# Reading an antibody interface on a YCII-related protein

The binder covers a mostly helical surface that takes in short loops and part of a strand, mixing charged side chains with nonpolar ones. This surface belongs to a YCII-related domain-containing protein from Pseudomonadota, and the binder is an antibody Fv. All structures and outcomes here come from computation, not experiment.

Target sequence: MLYAVLFTDNLQSASARGRLMPEHLAFLHAHREHIQAAGPLLETSNEQSAGGLWLVEADSADRVLQLVHDDPFWPSGLRESFRILQWRQVFVRDSNGSIA

Starting design: VH: QVQLQETGGGLVQPGASMKLSCKASGFTFTSYIMYWVRQRPGQGLEWVAWIFPFDGDSDYNDKVKGRATITRDTSSNTAYLQMSSLTSEDTAVYYCARYKSSGLYWGQGTTVTVSS VL: DIVLTQTPLTLPVSPGQRATISCRASQSLLLNNVNYLQWYQQKPGQPPKLLVYWANRLESGVPARFSGSGSGTDFTLTIHPVEPEDFATYFCQQLNRTTLTFGGGTKLEIK

This is the structural model for those sequences.
């Protein structure tokens, strides 16, 4: 099943992002079988941080919840909150091959 | 598999110092907060200190602030707890524990006895 | 700090019966629809063993006779039926981020 995770970040912990980014990226890579895409969201009006988004393939929402809590961004307090949503894709653009 | 091995316990005299070690294996050491938790004889569990091995950020229980230092060595995957000015109140089994998914995964513990 | 109060302190039960252990938090442990409350079993001379995380999720390898329930400030560990190997001390624990506290424990004793 495919899930979307929407994060709201803690503005008071913004300095921790730079320190933790290498370990956060290593975490994402280590879990790439599940975490299909991840990145920051930005406000379109002023490009200020608007949290983050993950797309996660997992057998259950509980698996996604474990991933959220195992990311260094969580115990550090950088993530203020999250919302896990199952994404039922109605439309996916056709692809005729693997990207190597 | 995930293993935590505490060492450094034993008999110490009041006023002395101790240094405990927790050797970690089977997981990415820098990715998980590590705790030291103690249990006095016949009593419950009490948090002592935590460290995030990635950046060394740490904090202490107020009962040990000023005489406890938690450190880590990322090259040997080892966390350390050093305490000074030991009293009989510090006699306990000391556990290290790894944080994962809001749960703790514990080592076997090392016993510190501060004899008066 | 968040205080966790367990009741009862000692719970005598017979094998085959139901055991119910309560944990009350001084503040709500509910955040993002998750209750940050764990349960551990500890036998003499052994480290604590995780039974339940996030109030009601059973840890892998833990028998189905263990269950957790509750939300906010009031939580319950239920053992049904109690087996002879279940006589031990049980602790609740909260861990949200780095904030860590334990309940005082409940000793489950053979009646």

HC and LC mark the binder's heavy and light chains, each numbered sequentially; residues without a chain label are the target's. Each step is made on the best design so far and compared with it.

## Step 1

What follows from methionine in place of HC Ile33 (CDR-H1) and glutamine in place of HC Phe52 (CDR-H2)?

Result: The design ranks about the same, so neither is kept. Methionine rests against Pro75 as isoleucine does. Glutamine gives up the ring's packing on Leu20 and Pro72 and only grazes Pro75 and Ser76, suggesting that this packing is dispensable here.

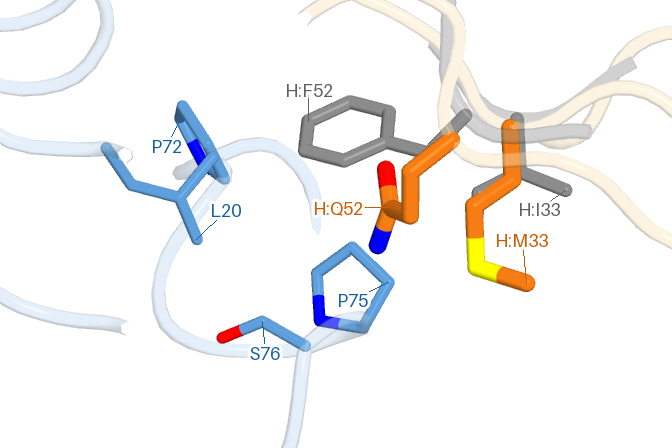
HC Gln52 and HC Met33 near Leu20, Pro72, Pro75 and Ser76, with old side chains gray, new ones orange and target residues blue. Each close-up shows one of several predicted models, with close polar atoms joined by dashes; only those that persist from model to model count as bonds in the text.

## Step 2

How does the design fare with valine in place of HC Ile33, asparagine in place of HC Ser101 (CDR-H3) and phenylalanine in place of LC Val34 (CDR-L1)?

Result: It ranks far worse, and the substitutions are dropped. The original residues respectively touch Pro75, hydrogen-bond to Asp70 and touch Leu65. The variant cannot be placed reliably, so the cause is unclear.

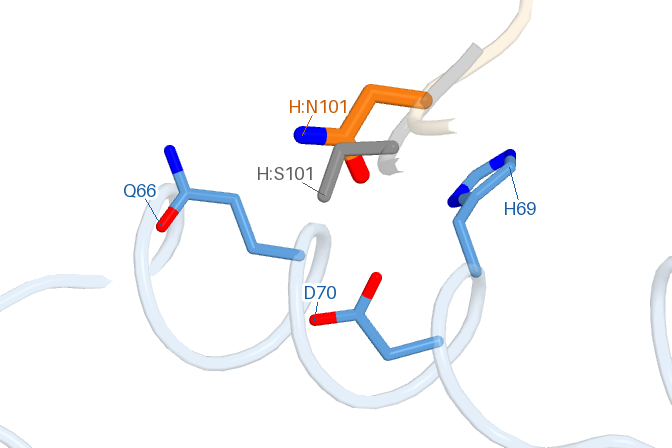
Asparagine in place of HC Ser101, near Gln66, His69 and Asp70.

## Step 3

What about lysine in place of HC Ser102 (CDR-H3), methionine in place of LC Asn32 (CDR-L1) and tyrosine in place of LC Arg97 (CDR-L3)?

Result: Predicted binding is much weaker, with no dependable pose, and the set is discarded. HC Ser102 only brushes His69, but LC Asn32 hydrogen-bonds to the Phe82 backbone, and LC Arg97 to that of Arg79 and Glu80. Losing these polar links may contribute.

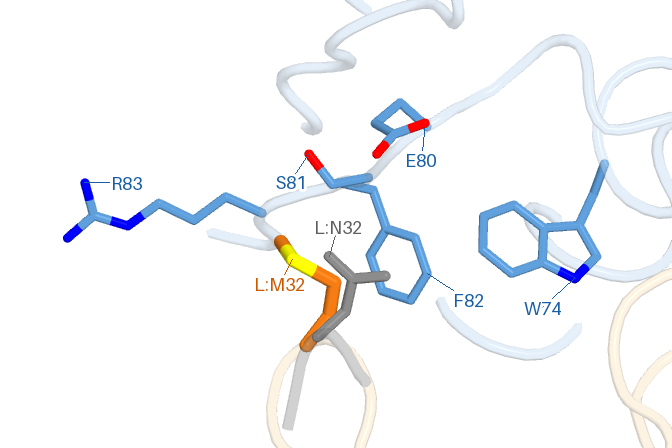
Methionine in place of LC Asn32, overlaid near Trp74, Ser81 and Phe82.

## Step 4

What happens in CDR-H1 with alanine in place of HC Ser31 and tryptophan in place of HC Tyr32?

Result: The modelled interface deteriorates sharply, and neither stays. Alanine lacks the hydroxyl that serine offers Glu23, while tryptophan enlarges a residue with no consistent target contact. An uncertain pose leaves either as a possible cause.

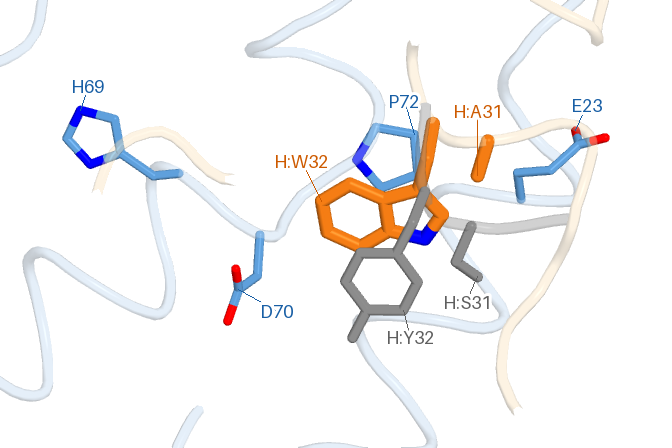
HC Ala31 and HC Trp32 with Glu23, His69, Asp70 and Pro72.

## Step 5

What is the effect of serine in place of HC Thr30 (CDR-H1), tyrosine in place of HC Lys100 (CDR-H3) and asparagine in place of LC Tyr36 (CDR-L1)?

Result: The modelled interaction gets much weaker, so all are dropped. Serine retains a hydroxyl like the one bonding to Glu23, but the charge paired with Asp70 and the ring against His69 both go. Those losses are plausible causes, though the variant's placement is unreliable.

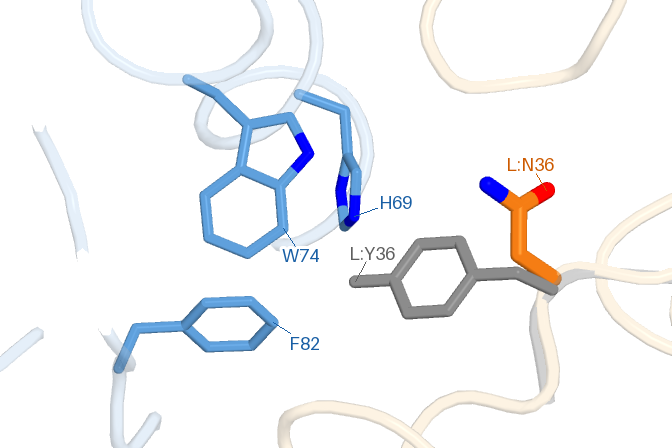
Asparagine in place of LC Tyr36, overlaid near His69, Trp74 and Phe82.

## Step 6

How do threonine in place of HC Phe52 and glutamine in place of HC Ser101 compare?

Result: The pair ranks far worse and is set aside, with no trustworthy pose. Step 1 tolerates losing the same ring, so suspicion leans toward HC Ser101, whose short side chain may suit its close bonding to Asp70.

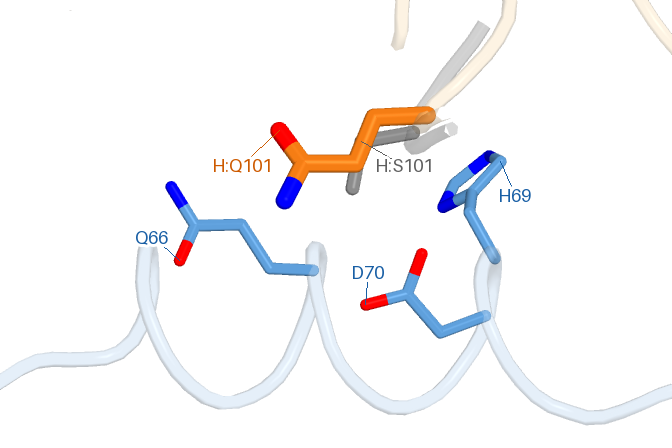
Glutamine in place of HC Ser101, near Gln66, His69 and Asp70.

## Step 7

What comes of serine in place of HC Asp55 (CDR-H2) with, in CDR-L3, phenylalanine in place of LC Leu95 and methionine in place of LC Thr98?

Result: The modelled interface improves, and all three are carried forward. Serine trades a salt bridge with Arg19 for backbone and side-chain hydrogen bonds to Glu23, an acid that aspartate would tend to repel. Phenylalanine reaches Pro75, which leucine does not steadily touch. Where threonine only grazes Pro75, methionine packs against it and Ser76 and adds a backbone hydrogen bond.

HC Phe52 and HC Phe54 also gain contacts with Glu23, while LC Arg97 leaves Trp74 and Arg79. No single substitution can take the credit.

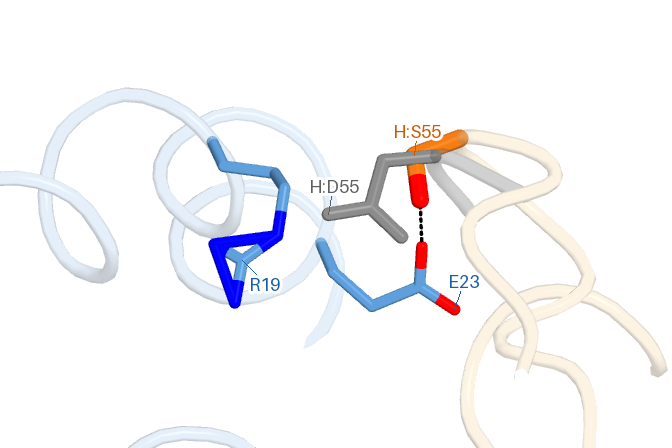
Serine in place of HC Asp55, overlaid near Arg19 and Glu23.

## Step 8

What follows from glycine in place of HC Tyr99 (CDR-H3), aspartate in place of LC Arg57 (CDR-L2) and lysine in place of LC Arg97?

Result: Predicted binding is far weaker, and the set is dropped. Glycine removes a side chain that covers Pro75 and bonds to the His69 backbone, and aspartate reverses the charge paired with Asp62. Both seem harsher than the swap beside Gly77 at LC 97, but no reliable pose confirms this.

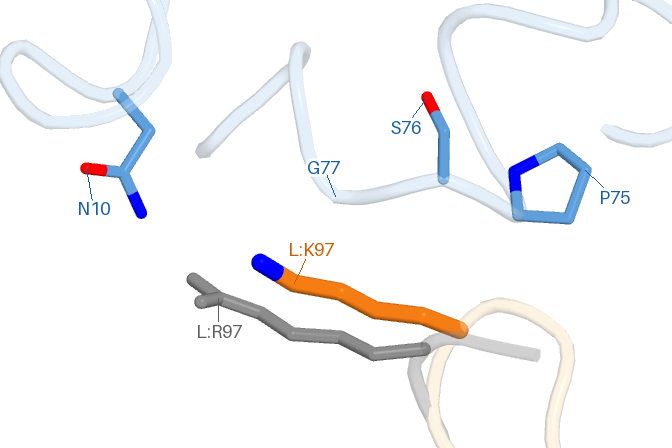
Lysine in place of LC Arg97, overlaid near Pro75, Ser76 and Gly77.

## Step 9

What about isoleucine in place of HC Phe54 (CDR-H2) with lysine in place of LC Arg97?

Result: This ranks better, and both are kept. Isoleucine loses Ala26 but retains the packing on Pro22 and Glu23 and the backbone bond to Glu23. Lysine touches Gly77 as arginine does. These contacts do not explain the gain, though lysine now looks an unlikely culprit in step 8.

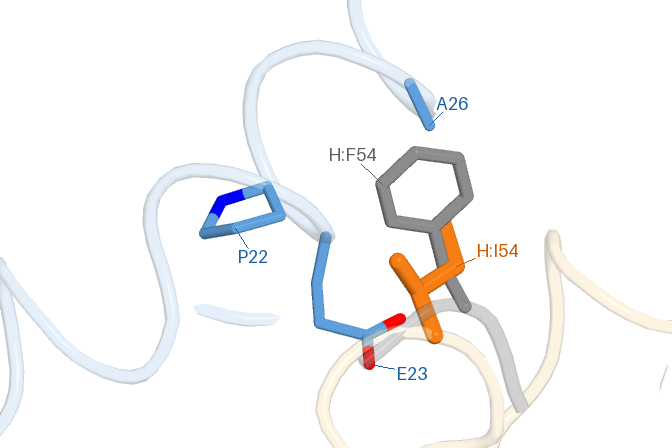
Isoleucine in place of HC Phe54, near Pro22, Glu23 and Ala26.

## Step 10

What happens with leucine in place of HC Phe29 (CDR-H1), threonine in place of HC Ser58 (CDR-H2) and alanine in place of HC Gly103 (CDR-H3)?

Result: The modelled interaction gets stronger, and all three are adopted. None touches the target consistently, before or after. An effect on loop shape is possible, but contacts offer no explanation.

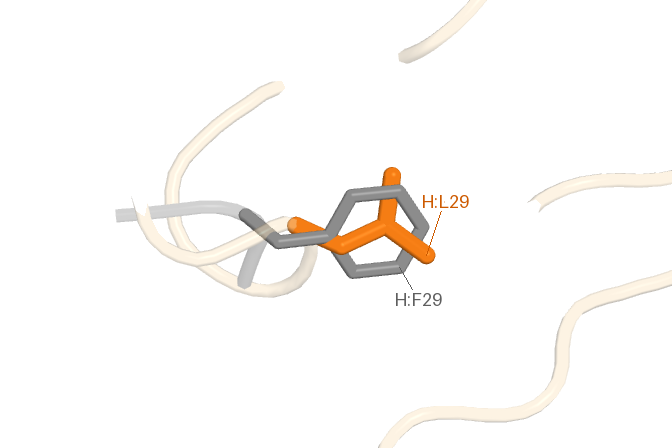
Leucine in place of HC Phe29, with no target residue close enough to draw.

## Step 11

How does CDR-H2 take leucine in place of HC Phe52 and glutamine in place of HC Asp57?

Result: The modelled interface deteriorates greatly, so neither is retained. Leucine keeps Glu23 but loses Leu20 and Pro72. In the best design so far, HC Asp57 packs against Arg19 and Leu20 and forms a salt bridge with Arg19. Neutral glutamine scarcely reaches that arginine, suggesting the charge matters.

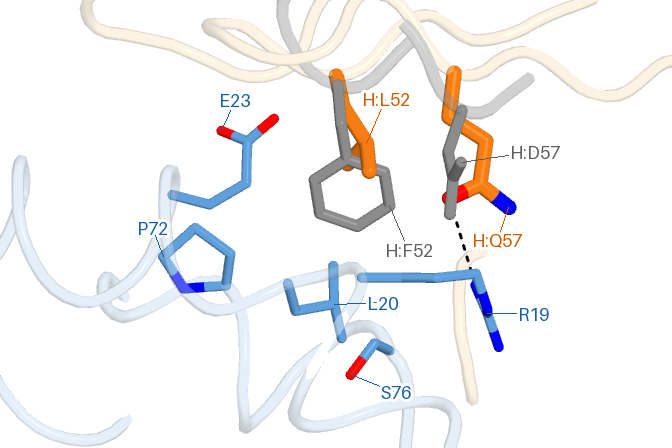
HC Leu52 and HC Gln57 with Arg19, Leu20, Glu23 and Pro72.

## Step 12

What comes of isoleucine in place of HC Ser55, alanine in place of HC Asp57 and phenylalanine in place of LC Tyr36?

Result: The variant ranks far worse and is discarded. Isoleucine adds packing on Arg19, Pro22 and Glu23 but loses the side-chain hydrogen bond to Glu23. Alanine forfeits the Arg19 salt bridge, and phenylalanine touches His69 without bonding to it. Added packing apparently cannot replace these polar links.

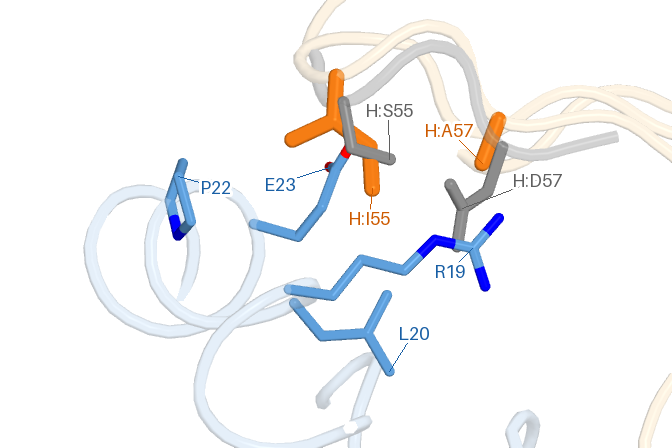
HC Ile55 and HC Ala57 with Arg19, Leu20, Pro22 and Glu23.

## Step 13

What is the effect of histidine in place of HC Ile54, tyrosine in place of HC Ser101 and glutamine in place of LC Trp54 (CDR-L2)?

Result: Predicted binding is much weaker, the pose is uncertain, and nothing is kept. Nonpolar cover is reduced over Pro22 and over Leu65, Gln66 and His69. HC Ser101 is again enlarged beside Asp70, as in steps 2 and 6, though never alone.

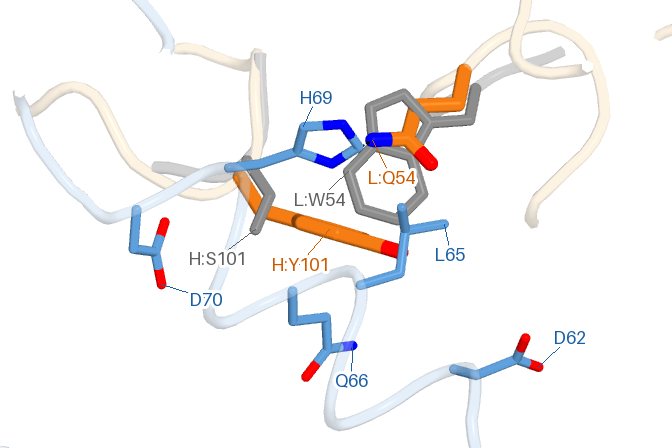
HC Tyr101 and LC Gln54 with Leu65, Gln66, His69 and Asp70.

## Step 14

How do leucine in place of HC Phe52 and tryptophan in place of LC Met98 fare?

Result: The modelled interaction gets weaker, and both are dropped. Leucine again loses Leu20 and Pro72. Tryptophan preserves methionine's contacts and reaches Leu20, yet the pair falls short. The milder decline than in step 11 is consistent with HC Asp57 mattering there.

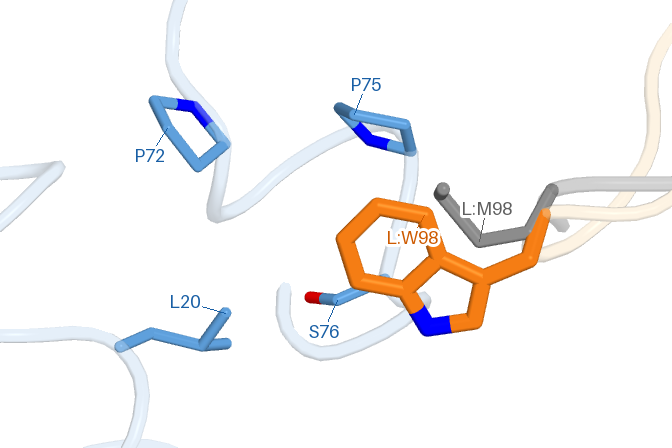
Tryptophan in place of LC Met98, near Leu20, Pro75 and Ser76.

## Step 15

What follows from tyrosine in place of HC Lys100, histidine in place of LC Asn32 and glycine in place of LC Met98?

Result: The design ranks far worse, and the set is rejected. Tyrosine exchanges the Asp70 salt bridge for packing on Asp70 and hydrogen bonds to it and Gln66. Histidine still touches Ser81 and Phe82. Glycine keeps the backbone bond to Pro75 but loses the packing on Pro75 and Ser76. The lost charge and packing probably outweigh the gains, which include a salt bridge from LC Lys97 to Glu80.

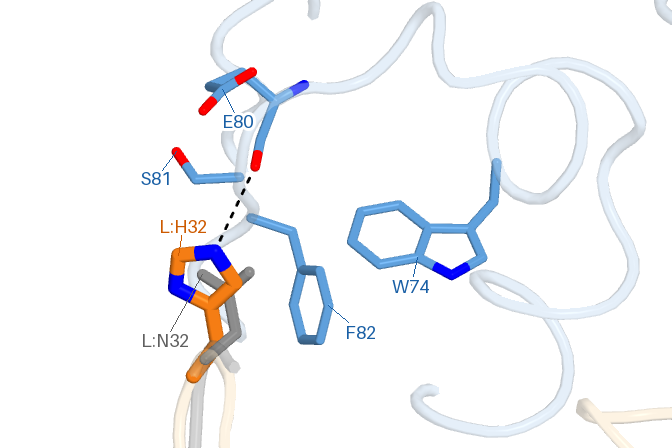
Histidine in place of LC Asn32, near Trp74, Ser81 and Phe82.

## The resulting design

The overall best emerges from step 10 and combines the substitutions of steps 7, 9 and 10. It ranks far better than the start, with a confidently predicted interface.

Final design: VH: QVQLQETGGGLVQPGASMKLSCKASGFTLTSYIMYWVRQRPGQGLEWVAWIFPISGDTDYNDKVKGRATITRDTSSNTAYLQMSSLTSEDTAVYYCARYKSSALYWGQGTTVTVSS VL: DIVLTQTPLTLPVSPGQRATISCRASQSLLLNNVNYLQWYQQKPGQPPKLLVYWANRLESGVPARFSGSGSGTDFTLTIHPVEPEDFATYFCQQFNKMTLTFGGGTKLEIK

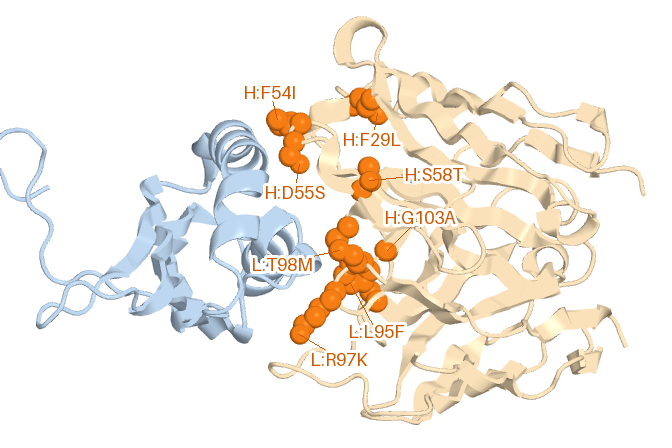
The whole final complex, with the target pale blue, the binder pale orange and side chains that differ from the start as orange spheres.

## What this target wants

Because substitutions come in groups, each preference is an inference. The predictions favor nonpolar cover around Pro75 from HC Ile33, HC Tyr99, LC Phe95 and LC Met98. They also favor an aliphatic side chain at HC 54 against Pro22, and aromatic LC Tyr36 and LC Trp54 along the helix bearing His69. Phenylalanine appears preferable to leucine at HC 52, although glutamine is tolerated in the starting context.

Around this packing, they favor complementary charges: HC Asp57 for Arg19, HC Lys100 for Asp70 and LC Arg57 for Asp62. Small hydroxyl side chains suit HC 55 beside Glu23 and HC 101 beside Asp70.

The changes to avoid, on these predictions, are neutralizing or reversing those charges, enlarging those serines, removing the hydroxyl of LC Tyr36, and stripping side chains from around Pro75.